A binder to this site on RcsF, a Rcs stress response system protein from Shewanella, faces a mixed chemical surface. Nonpolar side chains on the target's strands lie among lysine, arginine and glutamate, next to a loop that runs into a short helical stretch. The problem is to cover the nonpolar groups without stranding charges or backbone polar groups away from both water and a hydrogen-bonding partner. The binder considered here is a nanobody of 126 residues. The structures and outcomes that follow are all predictions from models, and none has been checked by experiment.

The target sequence is: MKVAFPVVSLSLLLLSGCSNYTFHSNLDKDEINNYFKPSQVTLYENRMPDAPYTALGMIEGTDCQIDENASPASVANARTDARRKAADKNANGIIMQKCAAIPEPAEGCFTRTLCIGQAIKVSGQ

The starting nanobody sequence is: QVQLVESGGGSVQAGGSLRLSCAASGNTAFLLSMGWFRQAPGKEREGVAALHTLDGNTYYADSVKGRFTVSLDNAKNTVYLQMNSLKPEDTALYYCAARHSMDPKTMLNPDAYAYWGQGTQVTVSA

Structure prediction before any mutation:
């Protein structure tokens, strides 16, 4: 029984050491919220919501390769940016219309990707 | 590659009307804003009127509200500026511009536009 108390106390110290795991919680609260908020927005690609919804307006997500030696802009990043913009409108979904790469340099980007869609609020979600 | 070609400029007397046209060609499917800008001699380029291509929302400078109308013909990829009740202070070189953004806060900001036409002159005499 006394050996179990030292093991439990060591486990509690290891859980206190998990404050390093909560190091991400030491980030700016707005920055943490920005990382997780878009994941709550459902993308409807080639499908419609199963429930009634309200349209909240057209939105665009984009990605831009600013440095010519950096990774090219990606559609995945443009989708994430669209989720952020939709979440800022209190949307819980996007009816995605189109994602595409811009075929030439434009607007200060060596490569750019773009997603456009309708931000929506689906009932019961 | 996007090309913008303006037409319809000219000289009119004050109180007259003109209609400018801007034909867009090339990769136009991703142009999300189009509009009109002008520059008078010795002045900075300023936004006049612009629209979102997907939903048709329009934006006007205060100086032209009620006199100018911006519109889009999607079938022709052409944006128009109908200018009524023209004044001598409307005299300028008028440019068509386009971009890939829908940000409403920058609709009339020239620095937010990627593609530009060569311009068409509008001259309004007293």
């Amino acid at each position: 029984m006394k050996v179990a108390f030292p093991v439990v106390s060591l486990s509690l110290l290891l859980l206190s050491g998990c404050s390093n795991y909560t190091f991400h919680s030491n980030l700016d609260k707005d920055e943490i919220n920005n990382y997780f908020k878009p994941s709550q927005v459902t993308l409807y690609e080639n499908r419609m919501p199963d429930a009634p919804y309200t349209a909240l307006g057209m939105i665009e997500g984009t990605d831009c390769q600013i440095d010519e030696n950096a990774s090219p802009a990606s559609v995945a990043n443009a989708r994430t940016d669209a989720r952020r913009k939709a979440a800022d409108k209190n949307a819980n979904g996007i009816i995605m219309q189109k994602c595409a790469a811009i075929p030439e340099p434009a607007e200060g980007c060596f490569t750019r990707t773009l997603c456009i869609g309708q931000a929506i609020k689906v009932s019961g979600q | 590659q996007v090309q913008l070609v303006e037409s319809g400029g000219g000289s009119v007397q004050a109180g007259g009307s003109l209609r400018l046209s801007c034909a867009a060609s090339g990769n136009t499917a991703f142009l999300l804003s189009m509009g009109w800008f002008r520059q008078a001699p010795g002045k900075e380029r300023e936004g006049v009127a612009a629209l979102h291509t997907l939903d048709g929302n329009t934006y006007y400078a205060d100086s032209v509200k009620g006199r100018f109308t911006v519109s889009l013909d999607n079938a022709k990829n052409t944006v128009y500026l109908q200018m009524n009740s023209l004044k001598p202070e409307d005299t300028a070189l008028y440019y068509c511009a386009a971009r890939h953004s829908m940000d409403p806060k920058t609709m009339l900001n020239p620095d937010a536009y990627a593609y530009w036409g060569q311009g068409t002159q509008v001259t309004v005499s007293a």

Residues are numbered sequentially along each chain, without an antibody numbering scheme. At the outset, CDR1 residue F30 rests on target K98, A100 and I102, while its neighbor L32 meets target E60, L114 and I116. In CDR2, L54 covers target M58 and I116. CDR3 reaches target I102 and E107 through H100, target M58 and E60 through M102, and target E107 again through A114. Each mutant is compared with the parent sequence, meaning the best design up to that point.

According to the prediction, the A114G mutant binds the target better than the parent sequence. The CDR3 alanine lies against target E107, whereas the glycine only grazes target E104, P105 and A106. The larger changes occur nearby: binder H100 gives up its contacts with E107 for backbone hydrogen bonds to target E104 and R112, and binder Y115 settles onto target P105. Removing the methyl group plausibly lets CDR3 sit differently against the target's loop. A114G is carried forward.

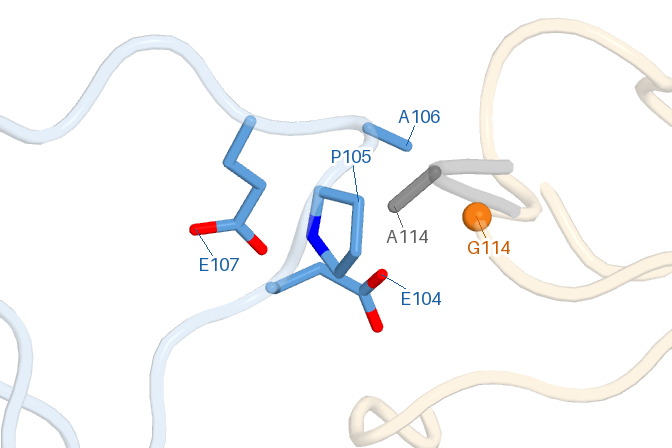
Close-up of A114G with target E104, P105, A106 and E107, showing the old side chain in gray, the new one in orange and the target's residues in blue. These views use one predicted model apiece and draw its polar contacts as dashes; the text goes by what most predictions agree on, which may be fewer bonds.

Applied to this binder, Y115W is predicted to be beneficial for binding. Both tyrosine and tryptophan at this CDR3 position lie against target P105, so the gain involves no new partner. Proline rings stack well on aromatic faces, and the broader indole may cover this one more fully. The tryptophan enters the parent sequence.

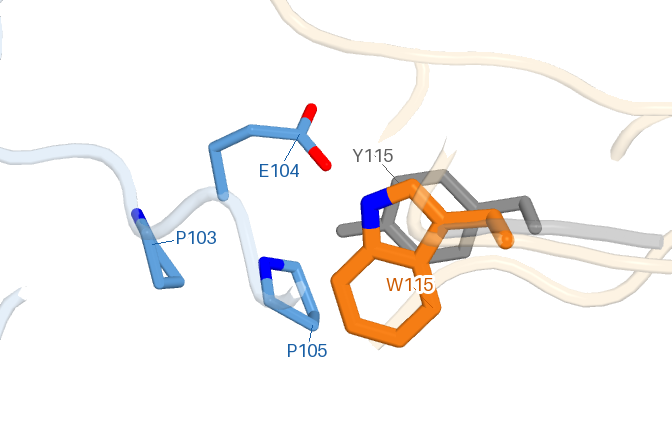
Close-up of Y115W with target P103, E104 and P105.

In simulations of the complex, the F30W/H52Q mutant is predicted to bind more favorably than the parent sequence. By this stage, binder F30 touches target K98, A100, I102, L114 and I116. Tryptophan keeps all of these and adds C99, as might be expected of a larger ring on a broad, mostly nonpolar patch. In CDR2, neither histidine nor glutamine at position 52 makes a lasting contact, although nearby D55 now rests against target M58. The two mutations cannot be credited separately, and both are retained.

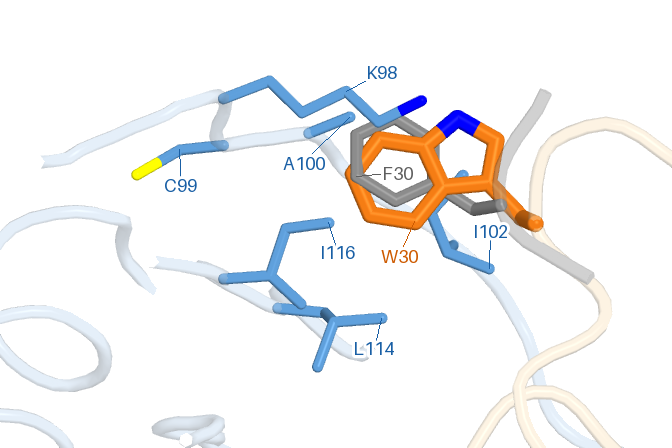
Close-up of F30W with target K98, C99, A100, I102, L114 and I116.

The prediction for S101T/W115M is that it binds far worse than the parent sequence. Threonine preserves the hydrogen bond from CDR3 position 101 to target E60. Methionine, however, fails to hold the tryptophan's contact with target P105, and the backbone hydrogen bond between binder G114 and target E104 disappears. Replacing a flat ring with a flexible chain is the more visible problem, but a cost from threonine's added methyl group cannot be excluded. Neither mutation is kept.

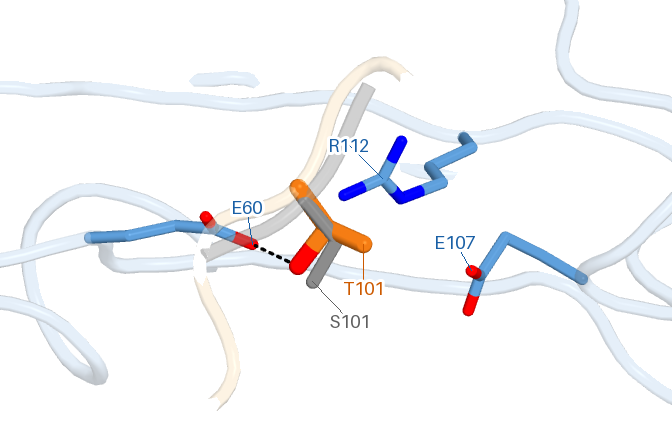
Close-up of S101T with target E60, E107 and R112.

The CDR3 combination D111S/Y113F/W115Y is predicted to be beneficial for binding. Position 111 still only brushes target A106, position 113 remains in marginal contact with target E104 and A106, and the restored tyrosine lies on P105 as the tryptophan does. These contacts do not explain the improvement. Nor does the result establish tyrosine as superior to tryptophan, since a charge and a hydroxyl group are removed at the same time. All three mutations pass into the parent sequence.

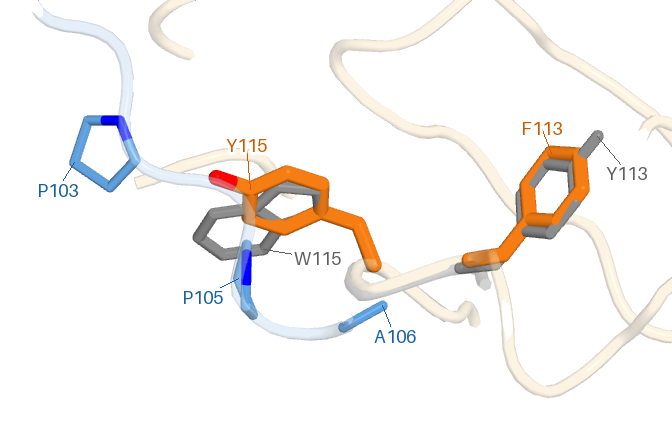
Close-up of W115Y and Y113F with target P103, P105 and A106.

In the modelled complex, the L54F mutant binds less favorably than the parent sequence. Phenylalanine meets the same target residues as the CDR2 leucine, M58 and I116. Around it, binder D55 loses its hydrogen bond to the M58 backbone, and binder L32 parts from target L114. The rigid ring seems to fit this space at its neighbors' expense, and leucine is retained.

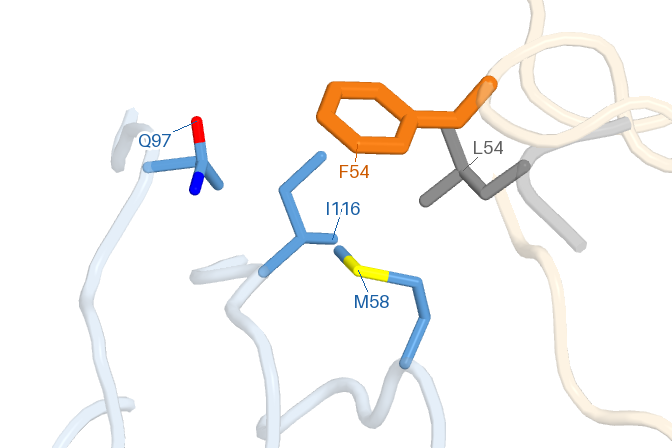
Close-up of L54F with target M58, Q97 and I116.

According to the prediction, F113L binds far worse than the parent sequence. The CDR3 phenylalanine hardly reaches target E104 and A106, while leucine makes a definite contact with target E107. Yet binder L54 and D55 lose their packing and hydrogen bond, respectively, with target M58, and binder H100 loses its backbone hydrogen bond to target E104. Such dispersed losses suggest that the ring helps to set the shape of CDR3, and with it the placement of the nanobody. The parent sequence is unchanged.

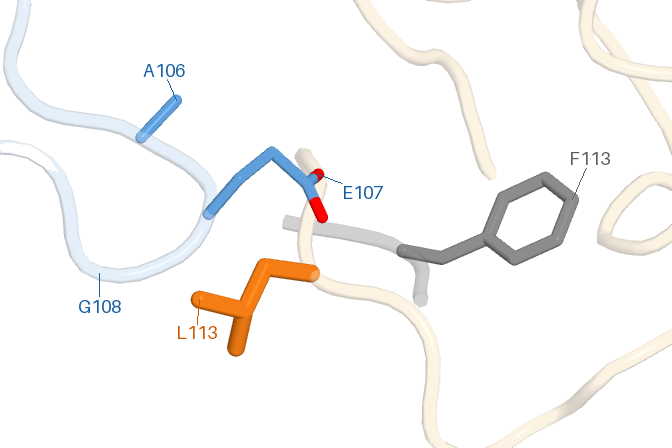
Close-up of F113L with target A106, E107 and G108.

At the same position, F113E is predicted to be strongly detrimental to binding. Glutamate engages the target much more than phenylalanine does, lying against A106 and E107, hydrogen bonding to the E107 backbone and forming a salt bridge with R112. Meanwhile, binder L32 leaves target L114, and binder L54 leaves target M58 and I116. The new polar interactions apparently cannot repay the lost nonpolar packing, which again points to a supporting role for the ring. Phenylalanine stays.

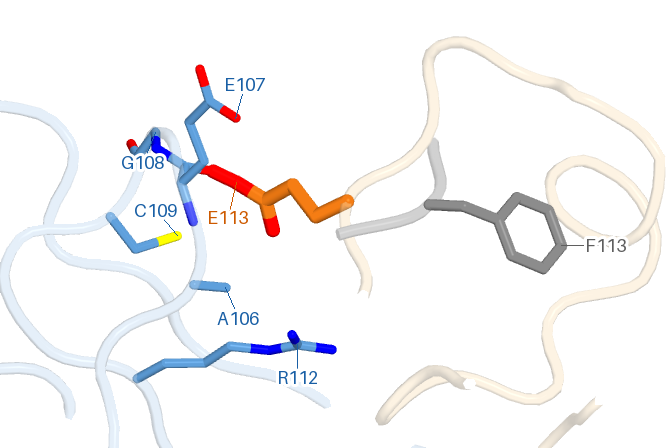
Close-up of F113E with target A106, E107, G108, C109 and R112.

In simulations, W30L/M102L is computed to bind much less favorably than the parent sequence, and no reliable bound arrangement emerges. In the parent, binder W30 spans the patch from target K98 to I116, while binder M102 lies on target M58 and E60 and hydrogen bonds to E60 through the backbone. Leucine offers less surface than tryptophan and less reach than methionine. Either deficit could matter, and both mutations are discarded.

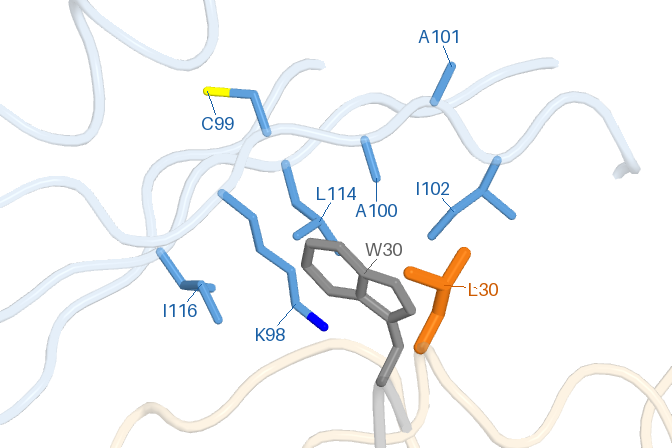
Close-up of W30L with target K98, C99, A100, A101, I102, L114 and I116.

The W30F/L54F/G114R mutant is predicted to bind far worse than the parent sequence, and its position on the target is uncertain. It shrinks the CDR1 ring, repeats the CDR2 mutation that is unfavorable alone, and puts a long cationic side chain where glycine makes a backbone hydrogen bond to target E104. Earlier designs dock with F30, and the L54F mutant also docks, so suspicion falls on the arginine or on the combined changes. None is adopted.

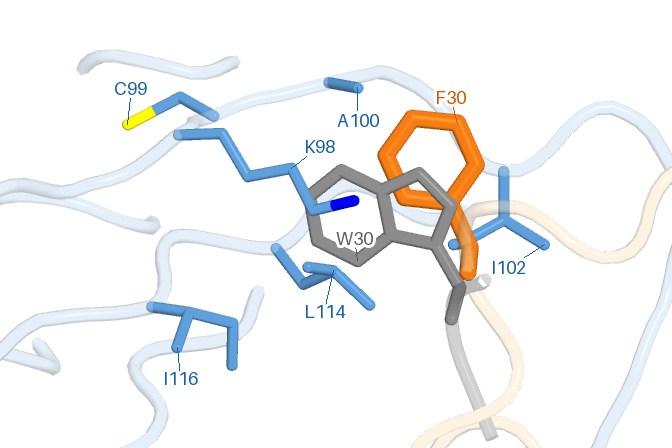
Close-up of W30F with target K98, C99, A100, I102, L114 and I116.

Applied to the parent sequence, L54Y/G114E is predicted to be highly detrimental to binding. Tyrosine keeps the leucine's contacts with target M58 and I116, and glutamate trades the glycine's hydrogen bond to target E104 for a salt bridge with target R112. Binder N27 and Y115 gain contacts with E104, and binder A29 gains a backbone hydrogen bond to target K98. However, the L32 and D55 interactions lost with L54F are lost again, along with the hydrogen bond from binder H100 to E104. The interface appears to shift into a poorer fit, for which either mutation may be responsible, and the mutant is set aside.

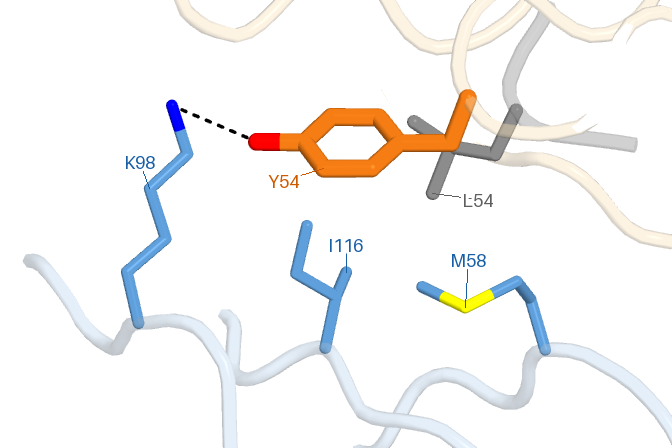
Close-up of L54Y with target M58, K98 and I116.

In the modelled complex, S101Y binds far less favorably than the parent sequence. The CDR3 serine hydrogen bonds to target E60, whereas the mutant cannot be placed on the target with confidence. Tyrosine also has a hydroxyl group, but carries it on a bulky ring far from the backbone, probably too far for the same interaction. Serine is retained.

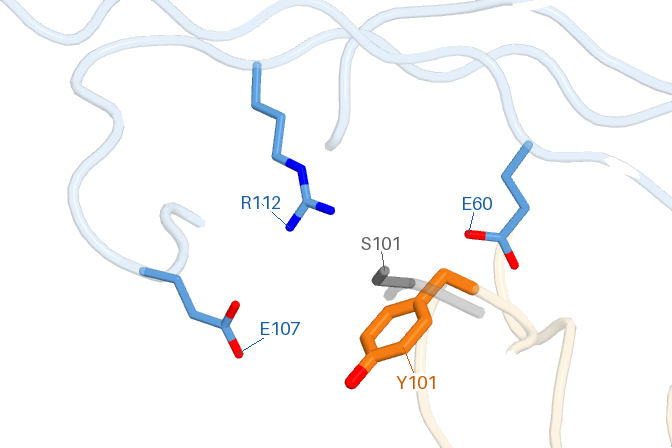
Close-up of S101Y with target E60, E107 and R112.

According to the prediction, Y115P binds much worse than the parent sequence. The tyrosine's packing on target P105 vanishes, as do the backbone hydrogen bonds from binder H100 and G114 to target E104 and the contact between binder L32 and target L114. Proline lacks an aromatic face and constrains the backbone, and both properties may contribute. As with methionine here, losing P105 coincides with losing the adjacent hydrogen bond. The parent sequence keeps tyrosine.

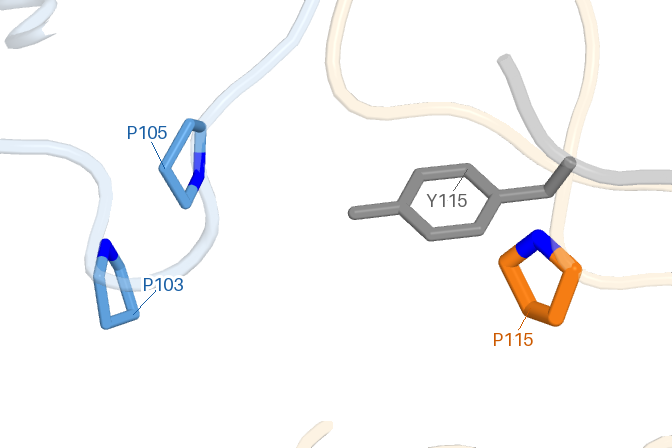
Close-up of Y115P with target P103 and P105.

M102R is predicted to be severely detrimental to binding, and yields no dependable complex. The CDR3 methionine lies across target M58 and E60, with a backbone hydrogen bond to the latter. Although arginine could in principle pair with E60, it would bring a bulky charged group to a surface shared with nonpolar M58, which may outweigh any attraction. The mutation is not kept.

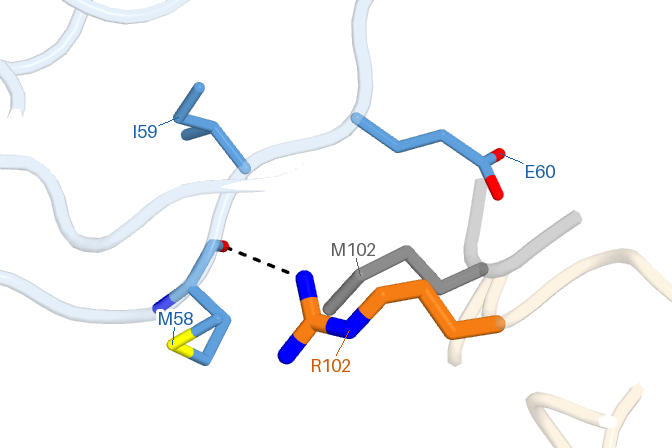
Close-up of M102R with target M58, I59 and E60.

From simulations, L54F/M102L is expected to bind much less favorably than the parent sequence, and it settles into no credible binding mode. Both original residues contact target M58, with L54 also touching I116 and M102 also touching E60. Because L54F alone carries a smaller penalty and still docks, M102L is implicated, at least in this background. Branched leucine may be unable to follow the path of the flexible methionine chain. The parent sequence stands.

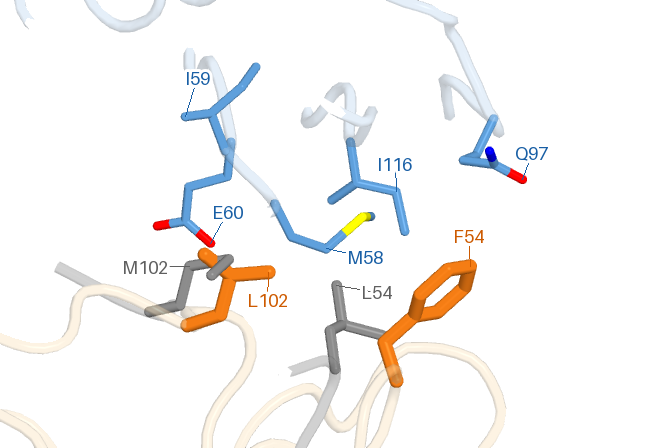
Close-up of M102L and L54F with target M58, I59, E60, Q97 and I116.

The prediction for L32V/S101D/G114L is far worse binding than the parent sequence, with no trustworthy placement on the target. Valine shortens the CDR1 side chain that reaches target L114, aspartate puts a negative charge where serine hydrogen bonds to target E60, and leucine adds bulk where glycine approaches target E104. Each is a plausible liability, but their effects cannot be separated, and none is carried forward.

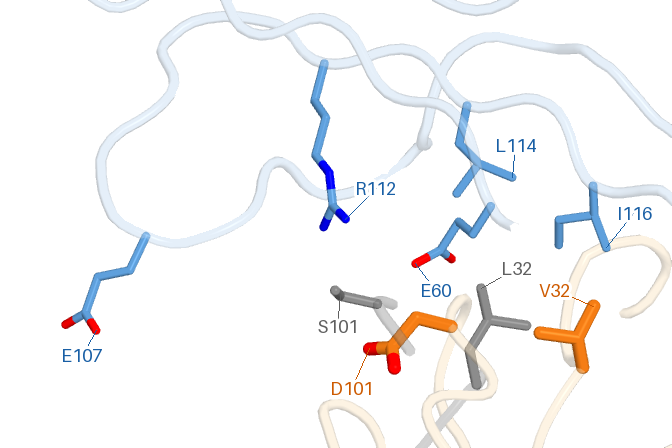
Close-up of S101D and L32V with target E60, E107, R112, L114 and I116.

The best design overall is therefore F30W/H52Q/D111S/Y113F/A114G, with position 115 returned to its original tyrosine. It is predicted to bind far better than the starting nanobody, and its interface is modelled with confidence.

Its sequence is: QVQLVESGGGSVQAGGSLRLSCAASGNTAWLLSMGWFRQAPGKEREGVAALQTLDGNTYYADSVKGRFTVSLDNAKNTVYLQMNSLKPEDTALYYCAARHSMDPKTMLNPSAFGYWGQGTQVTVSA

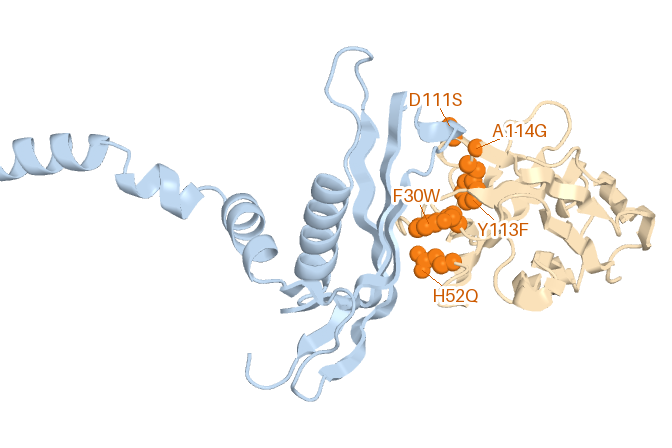
The whole final complex, with the target in pale blue, the binder in pale orange and the side chains that differ from the start as orange spheres.

On the target's strands, the predictions favor close nonpolar packing. A large aromatic residue at binder position 30, tryptophan in the best design, covers target K98, C99, A100, I102, L114 and I116. Binder L32 meets target L114, binder L54 fits against target M58 and I116, and a flexible methionine at binder position 102 lies over target M58 and E60. Polar interactions secure this packing, with binder D55 bonding to the M58 backbone and a small hydroxyl-bearing residue, S101, bonding to E60.

Along the target's loop and helix, the predictions favor backbone hydrogen bonds and aromatic rings. Binder H100 rests on target I102 and bonds to E104 and R112, glycine at binder position 114 allows a close approach to E104, and tyrosine or tryptophan at 115 covers target P105. Position 113 fares best as an aromatic residue despite its slight contact. The models argue against rings at binder position 54, bulk at 101, arginine or leucine at 102 and nonaromatic residues at 113 or 115, and, less directly, against large side chains at 114. Neither salt bridge to target R112 rescues its mutant, so the predictions favor preserving the nonpolar packing and backbone hydrogen bonds over adding a charge pair at their expense.